Designing a minibinder against the molybdopterin synthase sulfur carrier subunit

A phenylalanine set in a loop is the landmark of this site on the molybdopterin synthase sulfur carrier subunit. Leucines, alanines and prolines extend its nonpolar surface, and arginines add positive charge. Our binder is a helical protein of 72 residues.

Target sequence: MKVTVLLFAALREAAGTSELELELADGTTISGLISRLERDHPGLAAHLPHAKPAVNRRLVDGATILHDGDEVAFLPPVGGG

Starting binder: NLEKEILKLYKESKGNEVDFYIRVDEFIDKNYAKKYNLTDDEIDKIAQLIVKYFFKGDKKAFEEAEKIIKKR

Modelled complex:
């Protein structure tokens, strides 16, 4: 299955792009996607644990199962500046 | 002006705060980042402040976002 990953803030900077398209095994979860991203882009490992995942513009958790065509955003943590 | 453009994005997001953040971040990146030499972190902070203005009732947050854009 194919998913589109949107990256923001430090993730965008570390990856050098705002968007990735990935082919994943059927049944891959958000946690599995995070592991894949850390393998493919080691510079993301420092930032991904702090990001909030959203699927199709709705916040989700690591156990959420992904489907073909999903948009996955890794949003920066809500923080006081 | 910026506030009118952002109001348009707010209406398009239809109450979805995540969708609004994404739309605003993209808009600032495309239209303001190069002009004002904004970093990726500054773009995020601007978008977060605009979300606070529209979704959290923070009446000063939009003005704070504008100050980051102009660095004043």
């Amino acid at each position: 299955m194919k998913v589109t990953v949107l990256l923001f803030a430090a993730l965008r900077e570390a990856a050098g792009t705002s968007e990735l398209e990935l082919e994943l095994a059927d049944g891959t979860t958000i946690s599995g996607l995070i592991s894949r991203l850390e393998r493919d882009h080691p510079g993301l490992a420092a930032h991904l644990p702090h990001a909030k995942p959203a699927v199709n513009r709705r916040l989700v958790d690591g156990a959420t199962i992904l489907h073909d065509g999903d948009e996955v955003a890794f949003l920066p943590p809500v923080g006081g500046g | 002006n910026l506030e009118k453009e952002i109001l348009k994005l707010y209406k398009e997001s239809k109450g979805n705060e995540v969708d609004f953040y994404i739309r605003v971040d993209e808009f600032i990146d495309k239209n303001y980042a190069k002009k004002y030499n904004l970093t990726d972190d500054e773009i995020d902070k601007i978008a977060q402040l605009i979300v606070k203005y529209f979704f959290k009732g923070d009446k000063k947050a939009f003005e704070e976002a504008e100050k980051i854009i102009k660095k004043r």

Every structure and outcome here comes from computation, and none has been measured in an experiment.

In the starting model, the binder's second helix lays V18, Y21 and I22 across a patch formed by target L6, F8, R57, L59, L75 and P76. Its third helix brings D40 and D44 against target A9. Each design is built on the best one so far, called the baseline, and compared with it.

We begin with D19→S + Q48→E. Binder D19, in the second helix, forms a salt bridge with target R57, while Q48, in the third, grazes target P76, P77 and V78. Carrying both mutations, the binder is predicted to interact far more weakly than the baseline. No reliable pose emerges. Losing the salt bridge is a plausible cause, but the two effects cannot be separated.

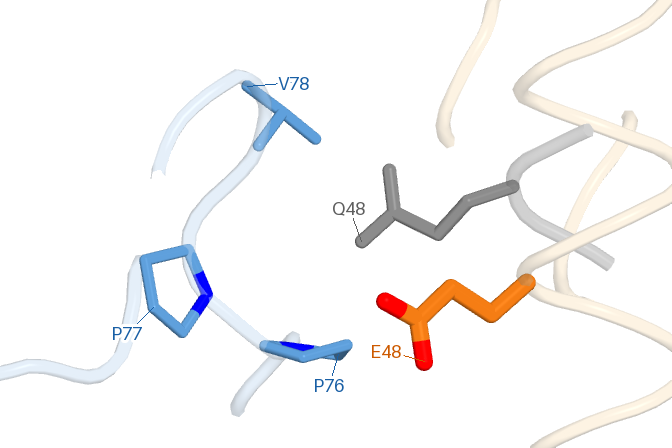
Q48→E beside target P76, P77 and V78, with the old side chain in gray, the new one in orange and target residues in blue. In every panel, a dashed line is a polar contact in that particular model; the text follows the consensus of the predictions, so the two can differ.

I22→L changes a second-helix residue that rests on target L6, F8 and R57. In our computational screen, it is predicted to weaken binding greatly. The binder can no longer be placed with confidence. Since the two side chains are equal in size, isoleucine's branching probably matters.

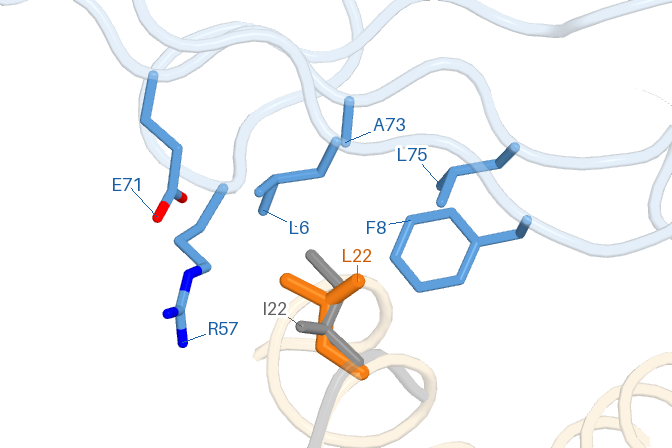
I22→L among target L6, F8, R57 and L75.

In N16→L + D44→Y, binder loop residue N16 starts out hydrogen-bonded to the backbone of target R57, and D44 lies against target A9 and P76. If this pair is introduced, binding is expected to weaken. Y44 keeps those neighbors and bonds to the backbone of target P77, but L16 only brushes target R58. The lost asparagine bond may outweigh the new one, though the tyrosine could also be at fault.

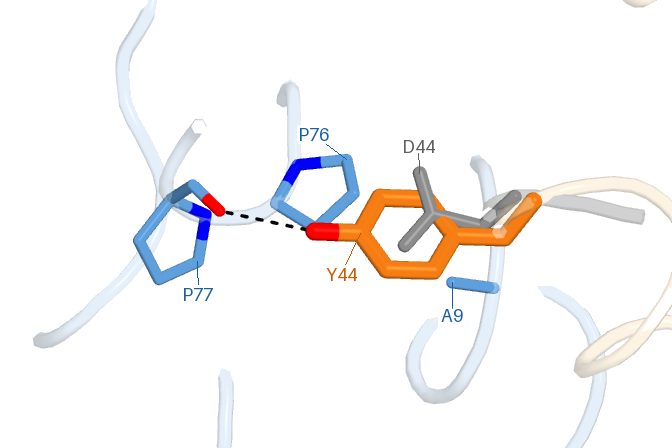
D44→Y with target A9, P76 and P77.

E26→R reverses a charge in the second helix, where E26 has no lasting contact with the target. For this variant, we'd expect binding to be stronger than the baseline's. R26 lies against target F8 and hydrogen-bonds to the backbone of target L7 and S18. Arginine's reach and hydrogen-bond donors apparently compensate for the like charge of target R12 nearby. This design becomes the baseline.

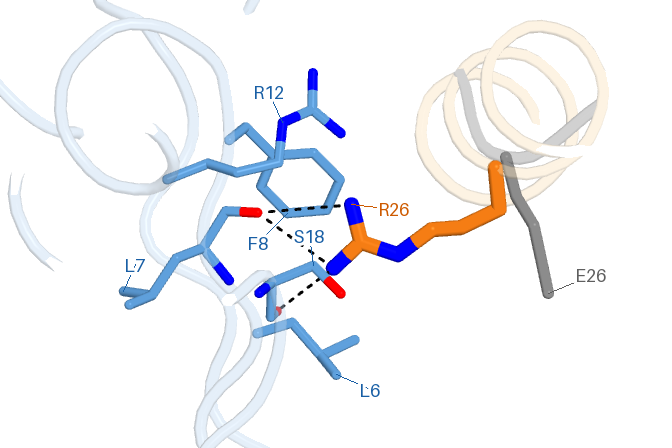
E26→R with target L7, F8, R12 and S18.

D40→H replaces a third-helix aspartate that is salt-bridged to target R12. With this mutation, the binder forms a stronger modelled interaction than the baseline does. H40 touches target A9, R12 and E13 and hydrogen-bonds to the latter two, although binder D25 loses its salt bridge to R12. A ring that can both donate and accept hydrogen bonds may suit this mixed-charge patch better than an acid. The baseline now carries R26 and H40.

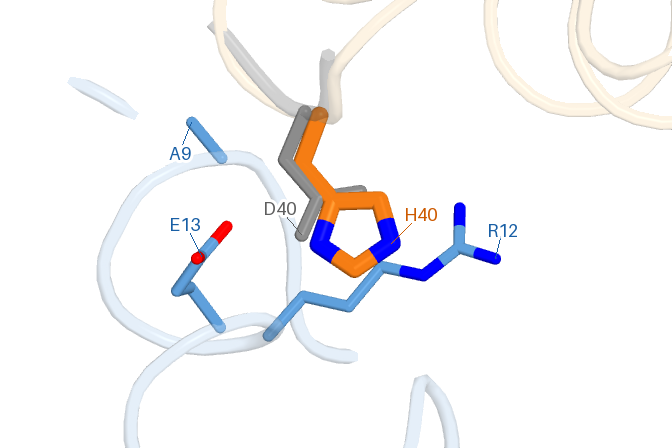
D40→H with target A9, R12 and E13.

R26→E + I50→V changes the binder arginine that reaches target L7, F8 and S18, along with a third-helix residue that has no steady target partner. The screen predicts much weaker binding. Neither new residue engages the target, and binder H40 loses its bond to target E13. The arginine's loss likely contributes, but V50 may add a cost of its own.

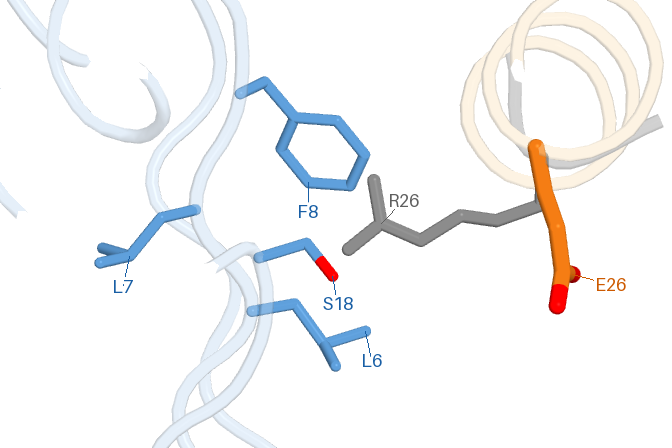
R26→E with target L6, L7, F8 and S18.

Now take Y21→F + K45→R. Binder Y21 sits against target F8, L75 and P76, whereas K45, in the third helix, makes no sustained contact. If both mutations are made, predicted binding weakens. F21 keeps the same partners and R45 gains none, so the contacts leave the result unexplained.

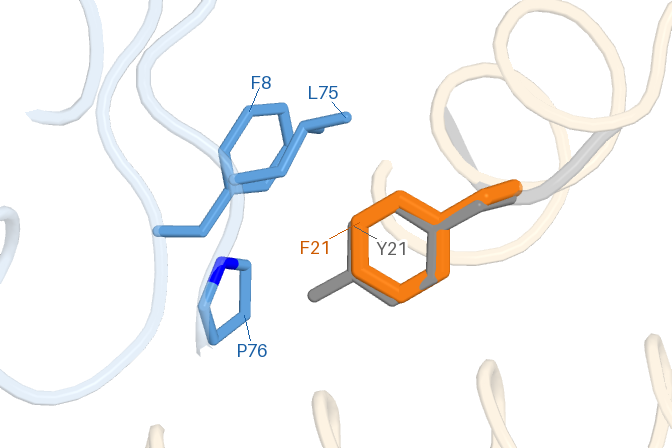
Y21→F with target F8, L75 and P76.

V24→A shortens a second-helix residue that lies outside the interface. We'd expect this variant to bind more weakly than the baseline. Alanine makes no target contact either, so perhaps the valine supports the binder's own fold.

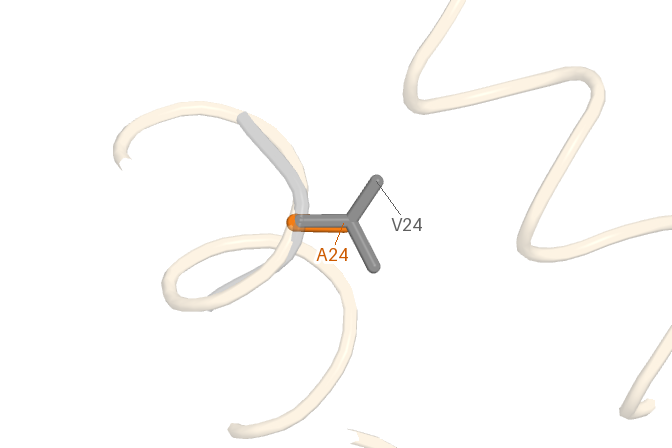
V24→A, with no target residue near enough to draw.

N16→Y alters the binder loop residue that bonds to the backbone of target R57. With tyrosine there, the computed interaction is far weaker than the baseline's. Y16 merely skims target R58, while binder I22 and H40 lose contact with target L6 and A9, respectively. Leucine also lost the backbone bond, suggesting that this spot needs asparagine's short, polar side chain.

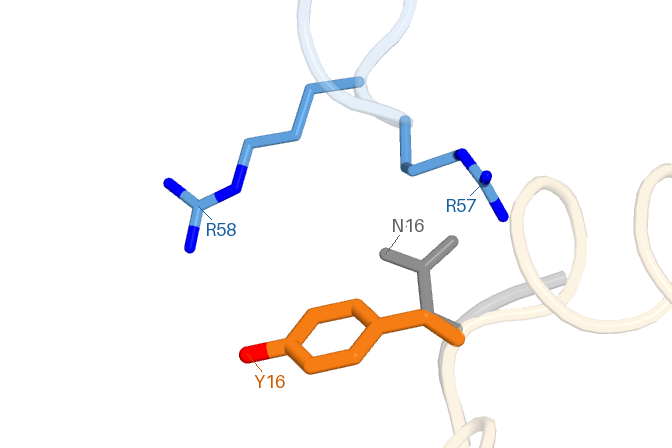
N16→Y with target R57 and R58.

E42→Q removes a third-helix charge that has no regular partner on the target. Our screen predicts essentially unchanged binding. Q42 also stays out of the interface, so this charge seems to matter little. The baseline keeps E42.

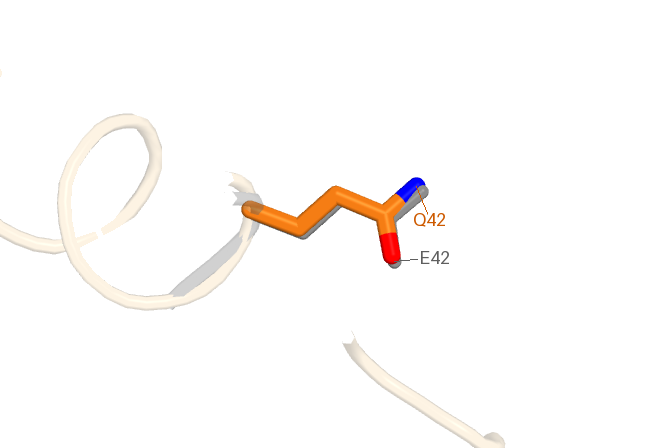
E42→Q, with no target residue close enough to show.

D41→V changes a third-helix residue in glancing contact with target A9 and A10. If valine is introduced, binding is predicted to weaken. V41 makes no lasting contact, and neighboring H40 loses its bond to target E13. The aspartate may help keep this stretch of helix in position.

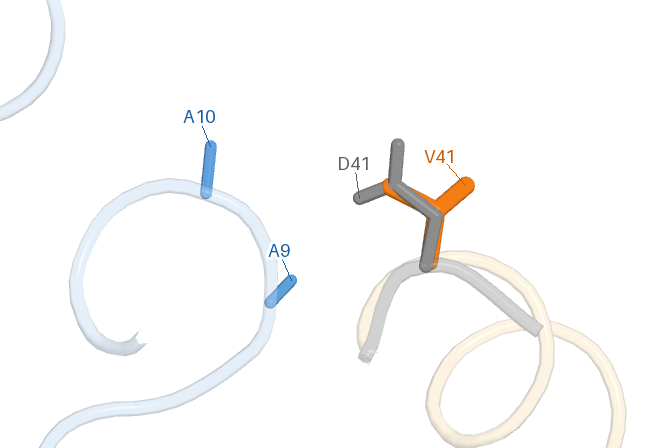
D41→V with target A9 and A10.

Next comes Y21→F alone, removing the hydroxyl from the binder ring that meets target F8, L75 and P76. For this design, we'd expect weaker binding than the baseline's. Again the ring keeps its partners. The hydroxyl seems useful in this background, although the contacts do not show why.

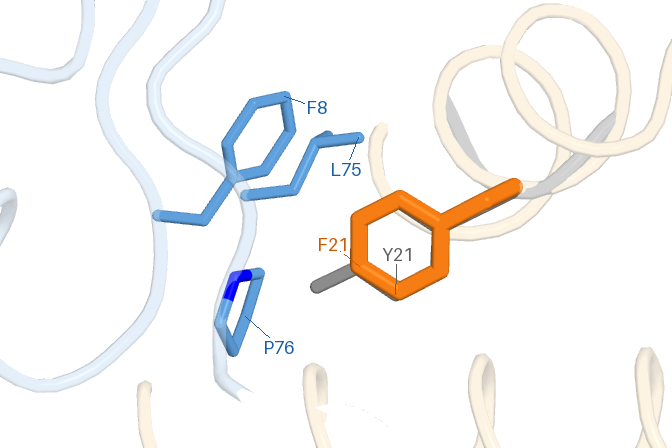
Y21→F beside target F8, L75 and P76.

V18→M lengthens a second-helix side chain nestled against target R57, L59 and L75. Carrying methionine, the binder forms a much weaker predicted interaction than the baseline. M18 additionally reaches target A54 and R58, and new polar contacts appear elsewhere. However, binder N16 and R26 lose their backbone bonds to target R57 and L7, and binder I22 leaves target L6. The larger residue probably shifts the whole helix, so added contacts need not mean a better fit.

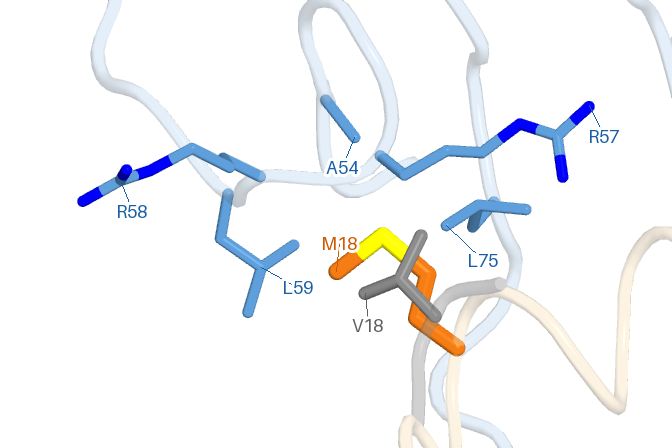
V18→M among target A54, R57, R58, L59 and L75.

Y21→W + I43→Y enlarges both the binder ring on target F8, L75 and P76 and a third-helix residue that just reaches target R12. In the screen, the pair is predicted to weaken binding sharply. W21 retains its neighbors and Y43 hydrogen-bonds to target R12, but binder H40 loses its bonds to target R12 and E13. Y43 may compete with the histidine, or W21 may change how the binder sits.

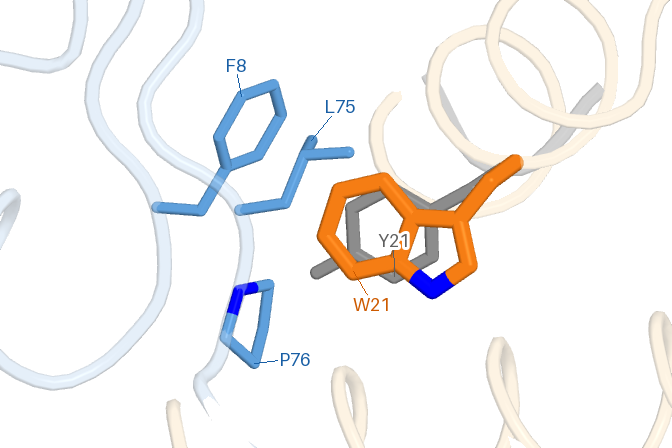
Y21→W with target F8, L75 and P76.

R26→H replaces the binder arginine that covers target F8 and bonds to the backbone of target L7 and S18. If histidine takes its place, modelled binding weakens greatly. H26 holds no steady contact, and binder D29 loses a salt bridge to target R12 as binder D25 gains one. Histidine presumably lacks the reach to make arginine's backbone bonds.

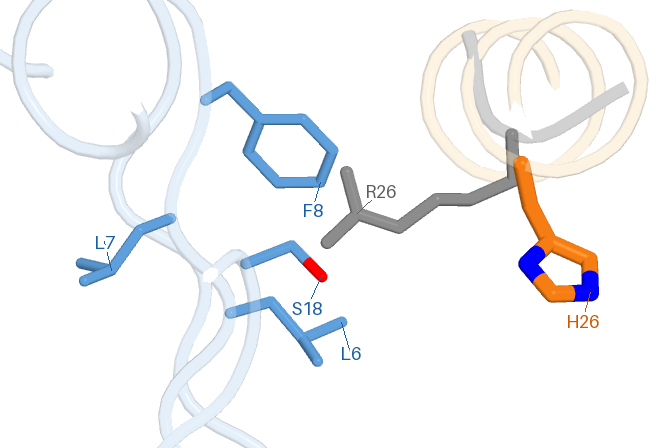
R26→H with target L6, L7, F8 and S18.

Y21→F + D44→A changes the binder ring on target F8, L75 and P76 and the third-helix aspartate beside target A9 and P76. For this variant, we'd expect stronger binding than the baseline's. F21 keeps its partners, A44 touches only target A9, and binder D41 gains a bond to the backbone of target A10. Because Y21→F alone is unfavorable, D44→A appears to supply the gain, at least alongside F21. Removing a charge from a nonpolar spot may let the helix settle more comfortably. Both mutations are kept.

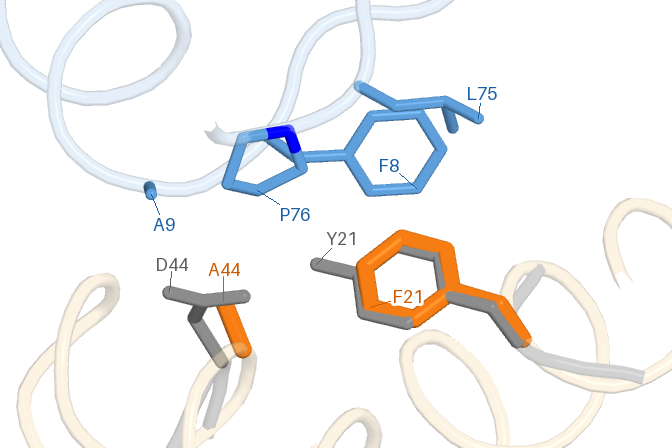
Y21→F + D44→A with target F8, A9, L75 and P76.

The best design overall carries Y21→F + E26→R + D40→H + D44→A. Its interface is modelled with confidence, and it is predicted to bind far better than the starting binder.

Final binder: NLEKEILKLYKESKGNEVDFFIRVDRFIDKNYAKKYNLTHDEIAKIAQLIVKYFFKGDKKAFEEAEKIIKKR

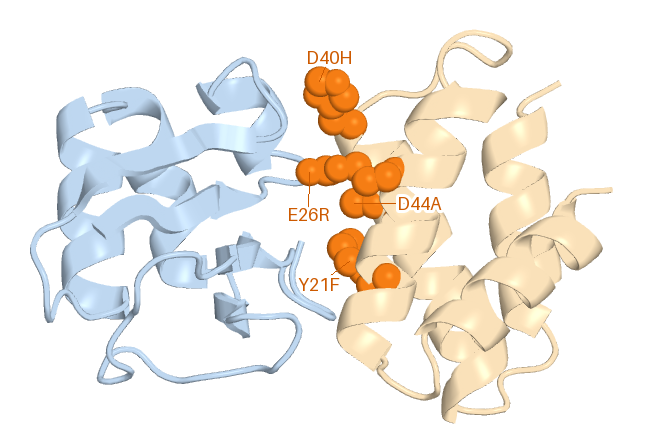
The final complex, with the target in pale blue, the binder in pale orange and side chains that differ from the start as orange spheres.

The predictions favor a closely fitted nonpolar center on the binder: a compact valine at 18, isoleucine at 22, and a single aromatic ring at 21 against target F8, L75 and P76. Tyrosine is the preferred ring when position 44 is aspartate, and phenylalanine is favored only together with alanine there. Tyrosine with A44 remains untested.

Around that center, they favor binder side chains that reach the target's backbone, especially asparagine at 16 and arginine at 26, with D41 and Q48 adding further bonds in the final model. They also favor histidine at 40 against target R12 and E13, a small neutral residue at 44, and probably an acid at 19 facing target R57. The changes to avoid are extra bulk at 16 or 18, different branching at 22, a shorter side chain at 26, valine at 41, and larger aromatics at 21 and 43 together. Binder V24 is also best left intact, even though it lies outside the interface.